# Reading a nanobody interface on a WD40 repeat protein

The target is a WD40 repeat domain-containing protein from Phaeodactylibacter sp., or possibly one domain of it. Its binding site combines strands bearing aromatic and aliphatic side chains with loops rich in charged residues. The binder is a nanobody with three binding loops, CDR1 to CDR3.

Target sequence: MPAYLLGGIEGNVVLVGADNKRTLLGQHQDIVVHVSFFKKDQFAISSSMDAVHKIWDLRTHQLAATIYLFSEDEGYVITTPDGRFDGNANGFEYILLHR

Starting nanobody: QVKLEESGGGLVQAGRSLRLSCAASEHLDDLLVLGWFRQAPGKERESVAVILIVLNRPSYADSVKGRFTISRDNAKKTLYLQMNSLKPEDTAVYYCAALDVDDLDGWSWGQGTQVTVSS

Predicted complex (target, then binder):
């Protein structure tokens, strides 16, 4: 049975290995509504109802990046765990206004 | 390191269209973000249109919404920017840029292509 991902209403993101071993990758603050593998199954994305998306490195089981989407004006911000971030002007405006 | 090469720039009359192309050295699905930025003389570089690849979600600057369309052809490893109803304010060097999920230290940039819109 191939590996798969679980996302739950409690916000957990879980990798289930081919041996049914479970690894908690991390958590969202809201319900996880979508999970998928990408880049030859080296990474996973998890999407939450609050429009926050998390990128997981499946080789280290660590968070690689977080994407914040702001649908009203197509704003976005991407952050890394070491505190770097990038985005567009509307995304940066939302971060400053809602801190 | 992904390599990016832009083409399709030139001189064009206001109200007309151009299509920019960006050839990438890697499969586009291996990237986190792929998009177009521009820099006019005396101004800072600004985001024009990007695709958040894994989400297949484009994001446009307010000034180009409804006029510009970002698209891609994965088989050709090519990103496009269709620029309609061009205005003199769109005059800039346009850069293709990518952010790789394996290397989040910074963007990879193309050399840029000049777009000049005359009235």
């Amino acid at each position: 049975m191939p590996a798969y991902l679980l996302g739950g209403i409690e916000g957990n993101v879980v990798l289930v290995g081919a041996d049914n071993k479970r690894t908690l990758l991390g958590q969202h603050q809201d319900i996880v509504v979508h999970v998928s593998f990408f880049k030859k199954d080296q990474f996973a994305i998890s999407s939450s109802m609050d429009a926050v998306h998390k990128i997981w490195d499946l080789r280290t089981h660590q968070l690689a990046a977080t994407i914040y989407l702001f649908s009203e004006d197509e704003g976005y911000v991407i952050t890394t765990p070491d505190g770097r971030f990038d985005g567009n002007a509307n995304g940066f405006e939302y971060i400053l206004l809602h801190r | 390191q992904v390599k990016l090469e832009e083409s399709g720039g030139g001189l064009v009359q206001a109200g007309r269209s151009l299509r920019l192309s960006c050839a990438a050295s890697e499969h586009l699905d291996d990237l986190l973000v792929l998009g177009w930025f521009r820099q006019a003389p005396g101004k800072e570089r600004e985001s024009v249109a990007v695709i958040l690849i894994v989400l297949n979600r484009p994001s446009y600057a307010d000034s180009v919404k409804g006029r510009f369309t970002i698209s891609r052809d994965n088989a050709k490893k090519t990103l496009y920017l269709q620029m309609n109803s061009l205005k003199p304010e769109d005059t800039a060097v346009y850069y293709c840029a990518a952010l790789d999920v394996d290397d989040l230290d910074g963007w990879s940039w193309g050399q840029g292509t000049q777009v000049t819109v005359s009235s």

All structures and outcomes here come from computer prediction, and real binding may differ. Numbering runs sequentially along each chain, without an antibody numbering scheme. Substituted residues always belong to the binder, and their contact partners to the target. Each mutant is made from and compared with the template, the best design so far, and is discarded unless it becomes the new template.

## Contacts of CDR2 and CDR3

Problem: Binder Val50 packs against target Tyr76, and Asp100 forms a salt bridge with Lys39. What do V50L and D100Y do?

Solution: They are predicted to weaken binding. Leu50 still meets Tyr76, but Tyr100 only grazes Lys39, and binder Asp102 loses its salt bridge to Arg59. Weaker charge pairing is a plausible cause.

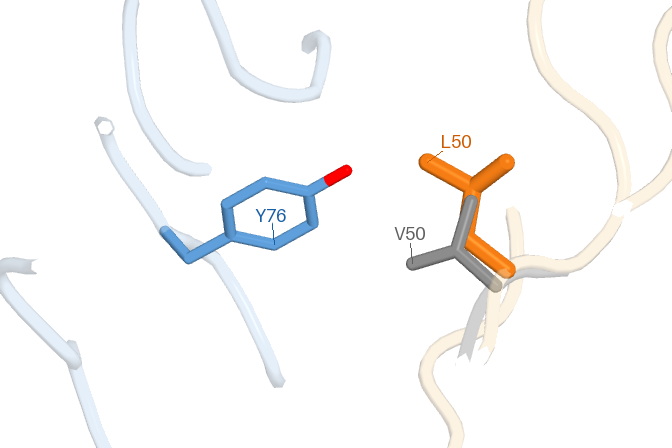
V50L beside target Tyr76, with the old side chain gray, the new one orange and target residues blue. Each close-up shows one of several predicted models, with close polar atoms joined by dashes; the text goes by what most predictions agree on, which may be fewer bonds.

Problem: Leu55 rests on target Ile45 and His53, Leu99 brushes Ile78, and Asp105 pairs with Arg84. How does L55E, L99K and D105W fare as a set?

Solution: The modelled interface is about as good as before. Glu55 hydrogen-bonds to His53, Lys99 pairs with Asp86, and Trp105 lies against Thr80, Arg84 and Phe85. These contacts may simply offset the lost Ile45 packing and Arg84 salt bridge.

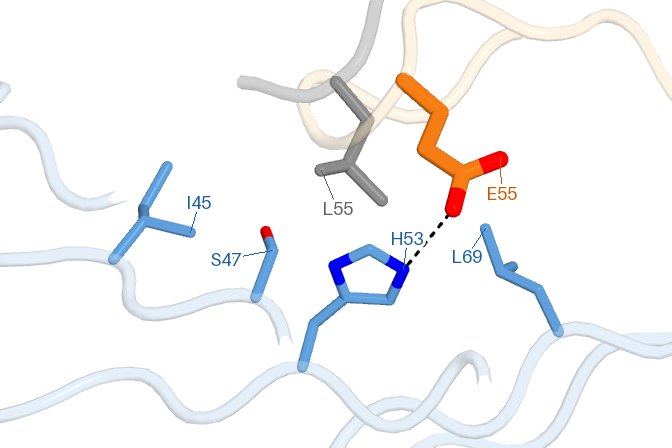
L55E with target Ile45, Ser47, His53 and Leu69.

Problem: Val101 touches target Phe38, Lys39 and Phe43. Leu104 touches Ala64 and Thr80, and its backbone hydrogen-bonds to Arg84. What follows from V101P and L104M?

Solution: A predicted gain makes this the new template. Pro101 keeps both phenylalanines, and Met104 keeps Thr80 and the backbone bond. No added contact explains the result, though proline may steady CDR3 against the aromatic rings.

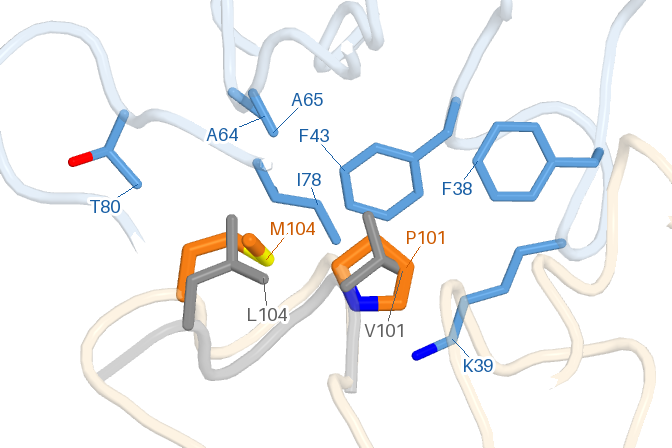
L104M and V101P with target Phe38, Phe43, Ala64 and Thr80.

## Around target Phe38, His53 and Tyr76

Problem: Asp30 in CDR1 lies against target Lys39, and Pro101 against Phe38 and Phe43. What is expected of D30I with P101R?

Solution: The predicted loss is large, and the binder has no reliable placement. Arginine would put a positive charge on an aromatic patch beside Lys39 just as a nearby acid disappears, but either substitution could be responsible.

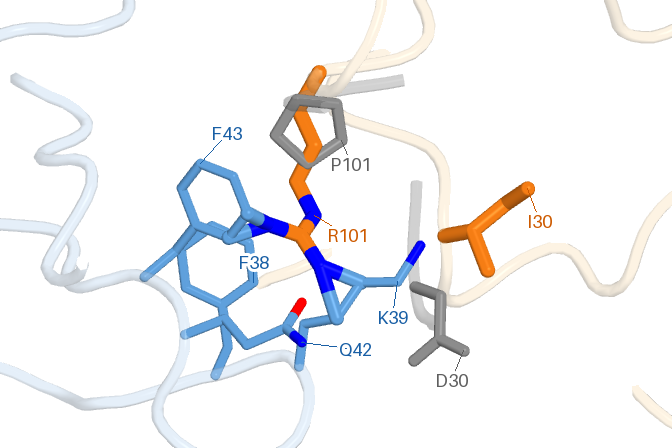
P101R and D30I with target Phe38, Lys39 and Phe43.

Problem: Leu55 contacts target Ile45 and His53, while Arg57 leans on Leu69. How do L55W and R57D affect CDR2?

Solution: The modelled interface deteriorates sharply. Trp55 reaches His34 and hydrogen-bonds to target Ser47 and His53, but leaves Ile45. Binder Asp57 still touches Leu69, and an acid may be unwelcome so near the target's acidic loop. Extra hydrogen bonds do not guarantee a better design.

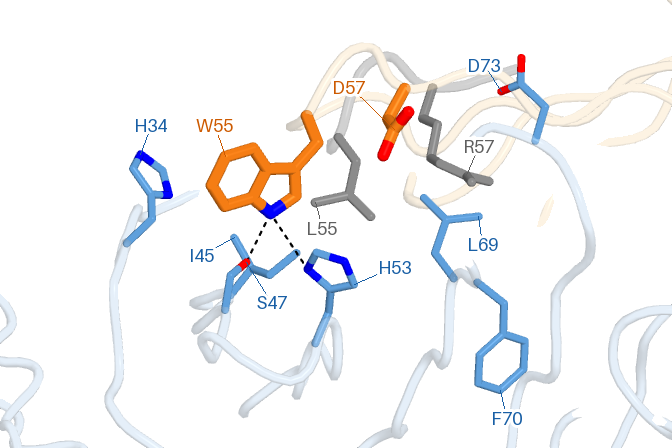
L55W and R57D with target His34, Ile45, His53 and Leu69.

Problem: Leu52 sits against target Tyr76, and Met104 against Thr80 with a backbone bond to Arg84. What happens with L52Y and M104Y?

Solution: This pair is computed to be highly unfavorable, and the model cannot settle on a pose. One or both rings may be too bulky for spaces that hold flexible aliphatic chains.

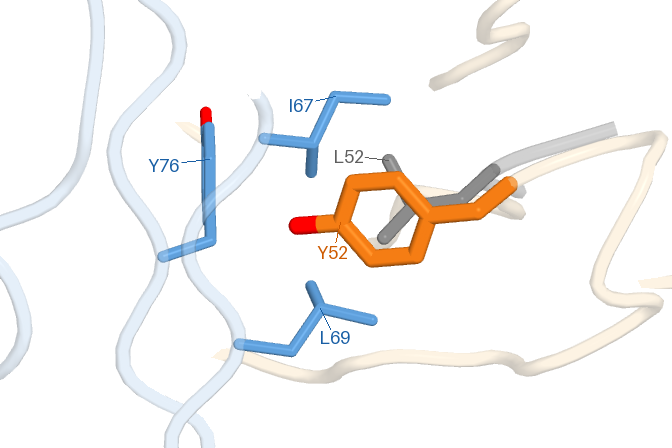
L52Y with target Ile67, Leu69 and Tyr76.

Problem: Val50 and Ser59 both touch target Tyr76, with Ser59 also hydrogen-bonding to Asn88 and the Glu74 backbone. Asp100 pairs with Lys39. What do V50F, S59T and D100F bring?

Solution: The mutant underperforms badly in silico. Phe50 retains Tyr76, but Thr59 only rests on Glu74, Phe100 hardly reaches Lys39, and binder Asp102 again loses Arg59. The missing polar bonds probably account for much of the loss.

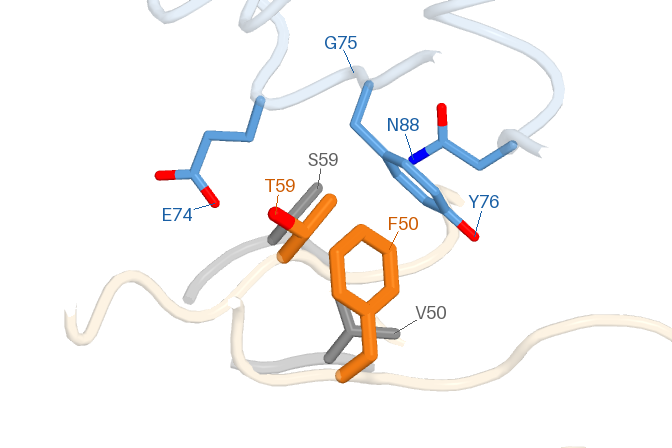
S59T and V50F with target Glu74, Tyr76 and Asn88.

Problem: Val50 contacts target Tyr76, and Arg57 contacts Leu69. What is the effect of shrinking both, with V50A and R57G?

Solution: Predicted binding is essentially unchanged. Ala50 still reaches Tyr76, while Gly57 has no lasting partner. Binder Leu32 gains Phe38 and Val33 gains Ile78, perhaps compensating for packing lost by binder Val54 and Leu55.

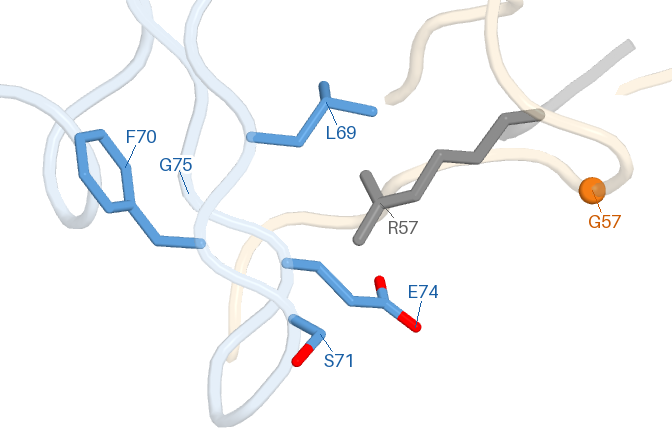
R57G with target Leu69, Phe70 and Ser71.

## The target's charged edges

Problem: Asp30 touches target Lys39, Asp100 pairs with it, and Asp105 holds Arg84 through both a salt bridge and a backbone bond. What comes of D30E, D100E and D105Q?

Solution: The result is a predicted loss. Glu30 keeps its contact, but Glu100 merely skims Lys39 and Gln105 finds no stable partner. Glutamate preserves the charge at 100, so side-chain length may matter there too.

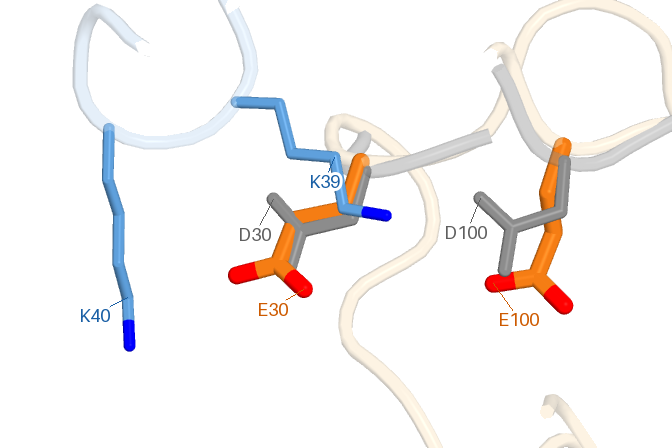
D30E and D100E with target Lys39 and Lys40.

Problem: Arg57 lies on target Leu69, and Asp105 is bonded to Arg84. How does R57M perform alongside D105Q?

Solution: It outperforms the template in silico and replaces it. Met57 only brushes Phe70 and Ser71, and Gln105 keeps just the backbone bond. Elsewhere, binder Leu32 gains Phe38, Leu52 gains Ile67 and binder Ser47 gains Tyr76. Better packing may outweigh the lost salt bridge and the hydrogen bonds lost by binder Ser59 and Trp107.

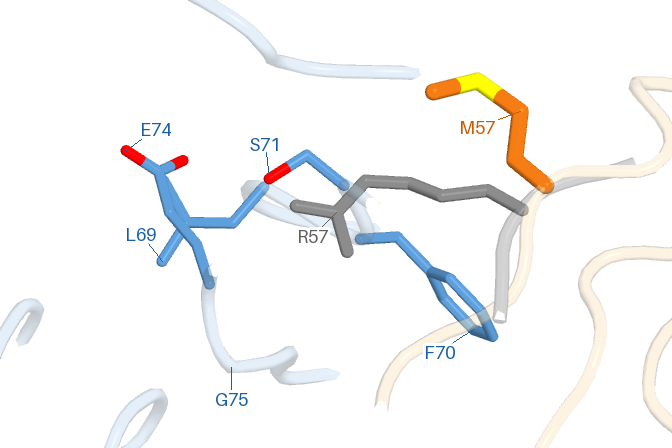
R57M with target Leu69, Phe70 and Ser71.

Problem: Pro58 lightly touches target Phe70, Ser71 and Glu72, Pro101 packs against Phe38 and Phe43, and Gly106 grazes Arg84. What do P58L, P101D and G106R do?

Solution: They are predicted to weaken binding severely, leaving the pose uncertain. Aspartate against aromatic rings and arginine beside Arg84 are both plausible liabilities, which this mutant cannot separate.

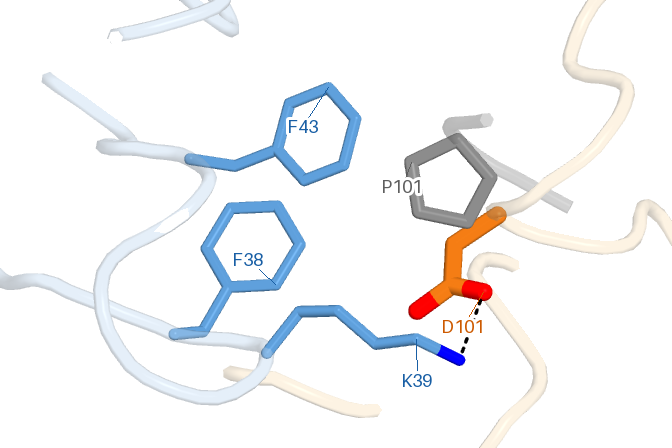
P101D with target Phe38, Lys39 and Phe43.

## The CDR2 backbone and its neighbors

Problem: Val54 packs against target Phe38 and Ile45, while Met57 and Pro58 skim the loop around Ser71. What results from V54P, M57R and P58I?

Solution: The modelled interface improves, and all three enter the template. Pro54 keeps both partners, and the restored Arg57 makes only light contact. Ile58 forms a backbone-to-backbone hydrogen bond with Glu72, while binder Ser59 trades its Glu74 bond for bonds to Asn88 and the Ser71 backbone. Replacing proline at 58 frees a backbone NH, which may allow this arrangement.

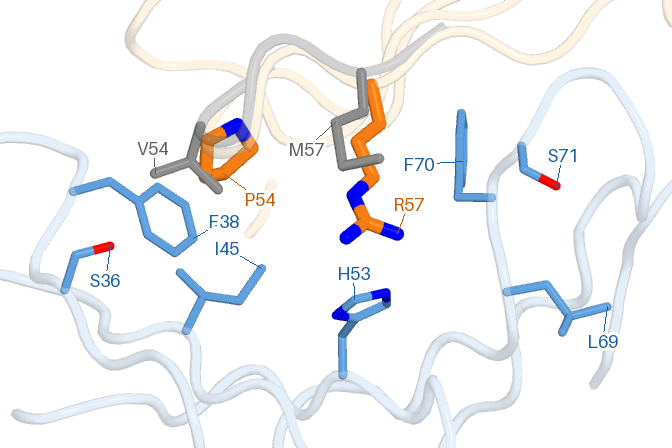
V54P and M57R with target Phe38, Ile45, His53 and Leu69.

Problem: Asp102 bridges target Lys39 and Arg59 and touches Phe43. Met104 contacts Thr80, and both it and Gln105 bond to Arg84 through their backbones. How do D102T, M104L and Q105G fare?

Solution: A large loss is predicted. Thr102 stays against Lys39 and Phe43 but cannot form salt bridges, Leu104 regains Ala64, and Gly105 loses its bond. CDR1 packing also recedes. Leucine served at 104 in the starting design, so the other substitutions are likelier causes.

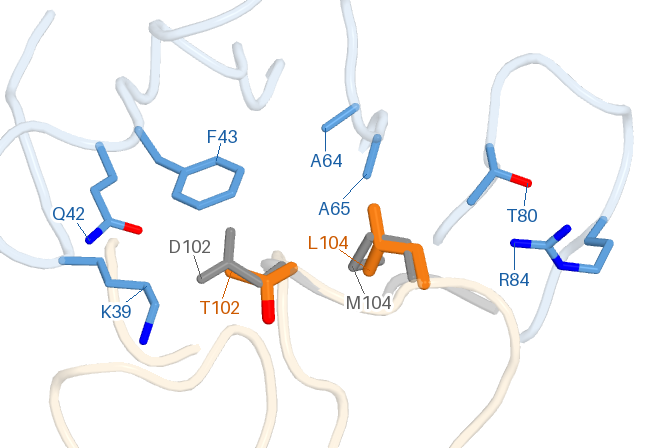
M104L and D102T with target Lys39, Phe43, Thr80 and Arg84.

Problem: Asp30 touches target Lys39, Leu52 now nestles against Ile67 and Phe70, and Gly106 lies near Arg84. What about D30N, L52R and G106N?

Solution: The combination is computed to be strongly unfavorable, with no trustworthy pose. Burying arginine among hydrophobic side chains is a likely cost, although the other substitutions may contribute.

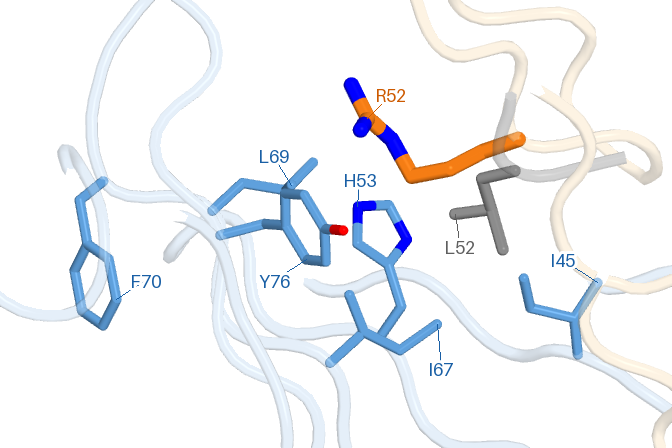
L52R with target Ile67, Phe70 and Tyr76.

## Around target Phe70, Lys39 and Arg84

Problem: Val50 now contacts both target Phe70 and Tyr76, and the Gln105 backbone bonds to Arg84. What do V50A and Q105D produce?

Solution: The mutant underperforms by a wide margin in silico. Asp105 recovers the Arg84 salt bridge but sits close to like-charged Asp82. Ala50 misses Phe70, and the binder shifts. Alanine was tolerated in an earlier mutant, so it may cost more once Phe70 is a partner.

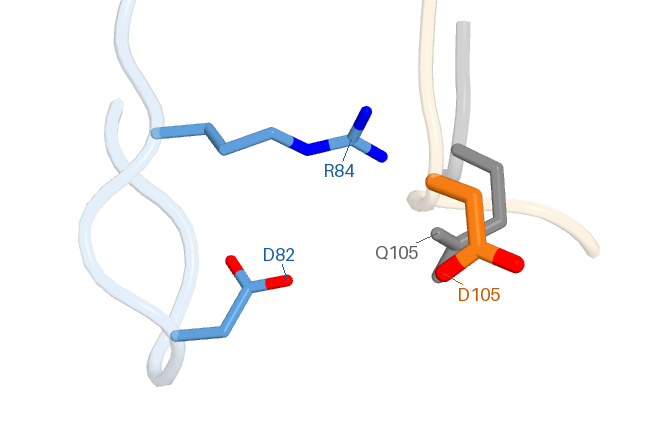
Q105D with target Asp82 and Arg84.

Problem: Pro54 rests on target Phe38 and Ile45, Ile58 bonds to the Glu72 backbone, and Leu99 brushes Ile78. What is the effect of P54V, I58T and L99I?

Solution: The modelled interface deteriorates markedly. Val54 and Ile99 keep the same partners, but Thr58 loses the backbone bond, and binder Leu32 and Val33 leave Phe38 and Phe70. Threonine also has a backbone NH, so that group alone seems insufficient; Pro54 or the isoleucine side chain may help position the loop.

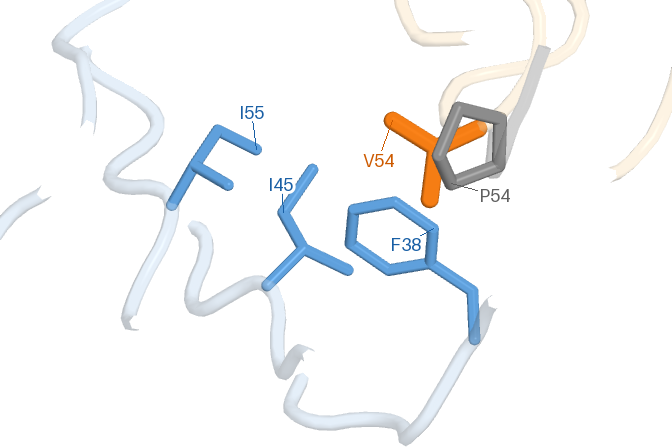
P54V with target Phe38, Ile45 and Ile55.

Problem: Pro54 and Pro101 share target Phe38, while Asp102 pairs with Lys39 and Arg59. What follows from P54L, P101D and D102F?

Solution: Binding is predicted to weaken greatly, and no dependable pose emerges. The mutant puts an acid on the aromatic patch and a ring between positive charges, probably mismatching both surfaces.

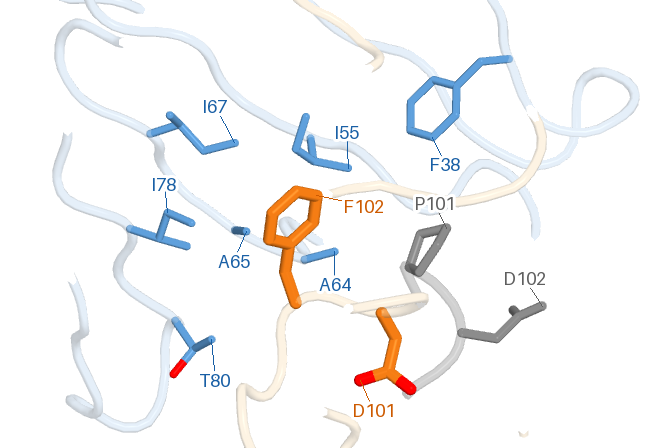
D102F and P101D, laid onto the template's pose, with target Phe38, Ile55, Ile67 and Ile78.

Problem: Val50 packs against target Phe70 and Tyr76, and Asp100 pairs with Lys39. How does V50A fare with D100R?

Solution: The predicted loss is steep. Ala50 again misses Phe70, Arg100 brings a like charge close to Lys39, and binder Asp102 loses Arg59. Repulsion probably compounds the reduced packing.

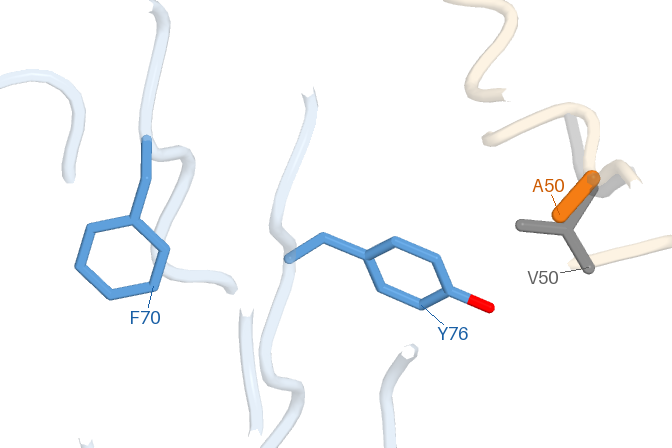
V50A with target Phe70 and Tyr76.

Problem: Gly106 grazes target Arg84, and Trp107 hydrogen-bonds to Asp86. What do G106Y and W107V do?

Solution: They are computed to be very unfavorable. Neither new residue holds a contact, the pose moves, and CDR1 loses packing on Phe38, Ile67 and Phe70. Losing glycine's flexibility or tryptophan's bulk may reshape CDR3.

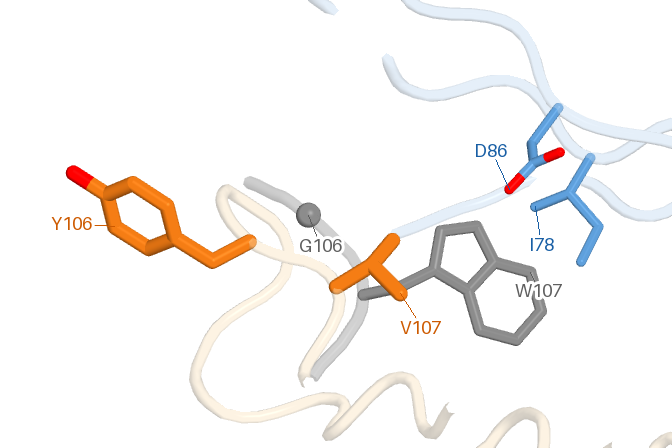
W107V and G106Y with target Ile78 and Asp86.

## The whole interface

The best design carries V54P, P58I, V101P, L104M and D105Q. It far outperforms the starting nanobody in silico, and its interface is predicted with confidence.

Final nanobody: QVKLEESGGGLVQAGRSLRLSCAASEHLDDLLVLGWFRQAPGKERESVAVILIPLNRISYADSVKGRFTISRDNAKKTLYLQMNSLKPEDTAVYYCAALDPDDMQGWSWGQGTQVTVSS

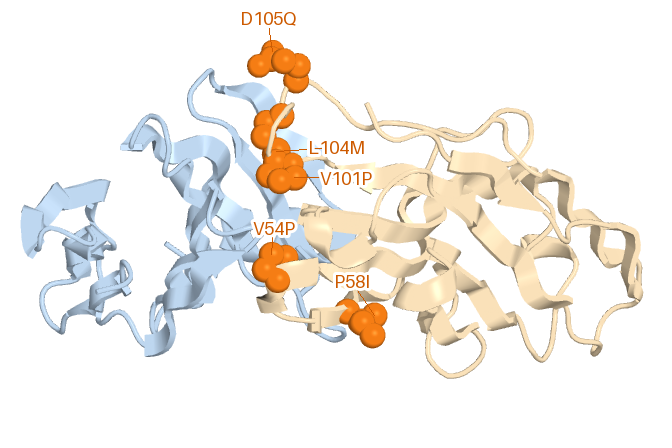
The final complex, with the target pale blue, the binder pale orange and the side chains that differ from the start as orange spheres.

Every mutant combines substitutions, so preferences at individual positions remain inferences. The predictions favor a nonpolar center, with binder Leu32, Val33, Val50, Leu52 and Leu55 covering target Phe38, Ile45, Ile55, Ile67, Phe70 and Tyr76, and compact prolines at 54 and 101 against Phe38.

At the edges, they favor short acids at binder positions 100 and 102, facing target Lys39 and Arg59. Binder Ile58 and Ser59 supply hydrogen bonds to the target backbone at Glu72 and Ser71. Met104 and neutral Gln105 hold target Arg84 through their backbones, and Gly106 and Trp107 are best retained beside Arg84 and Asp86.

The predictions argue against charges at binder positions 52 and 101, larger side chains at 50 and 52, a positive charge facing target Lys39, and giving up central packing for an extra salt bridge or hydrogen bond.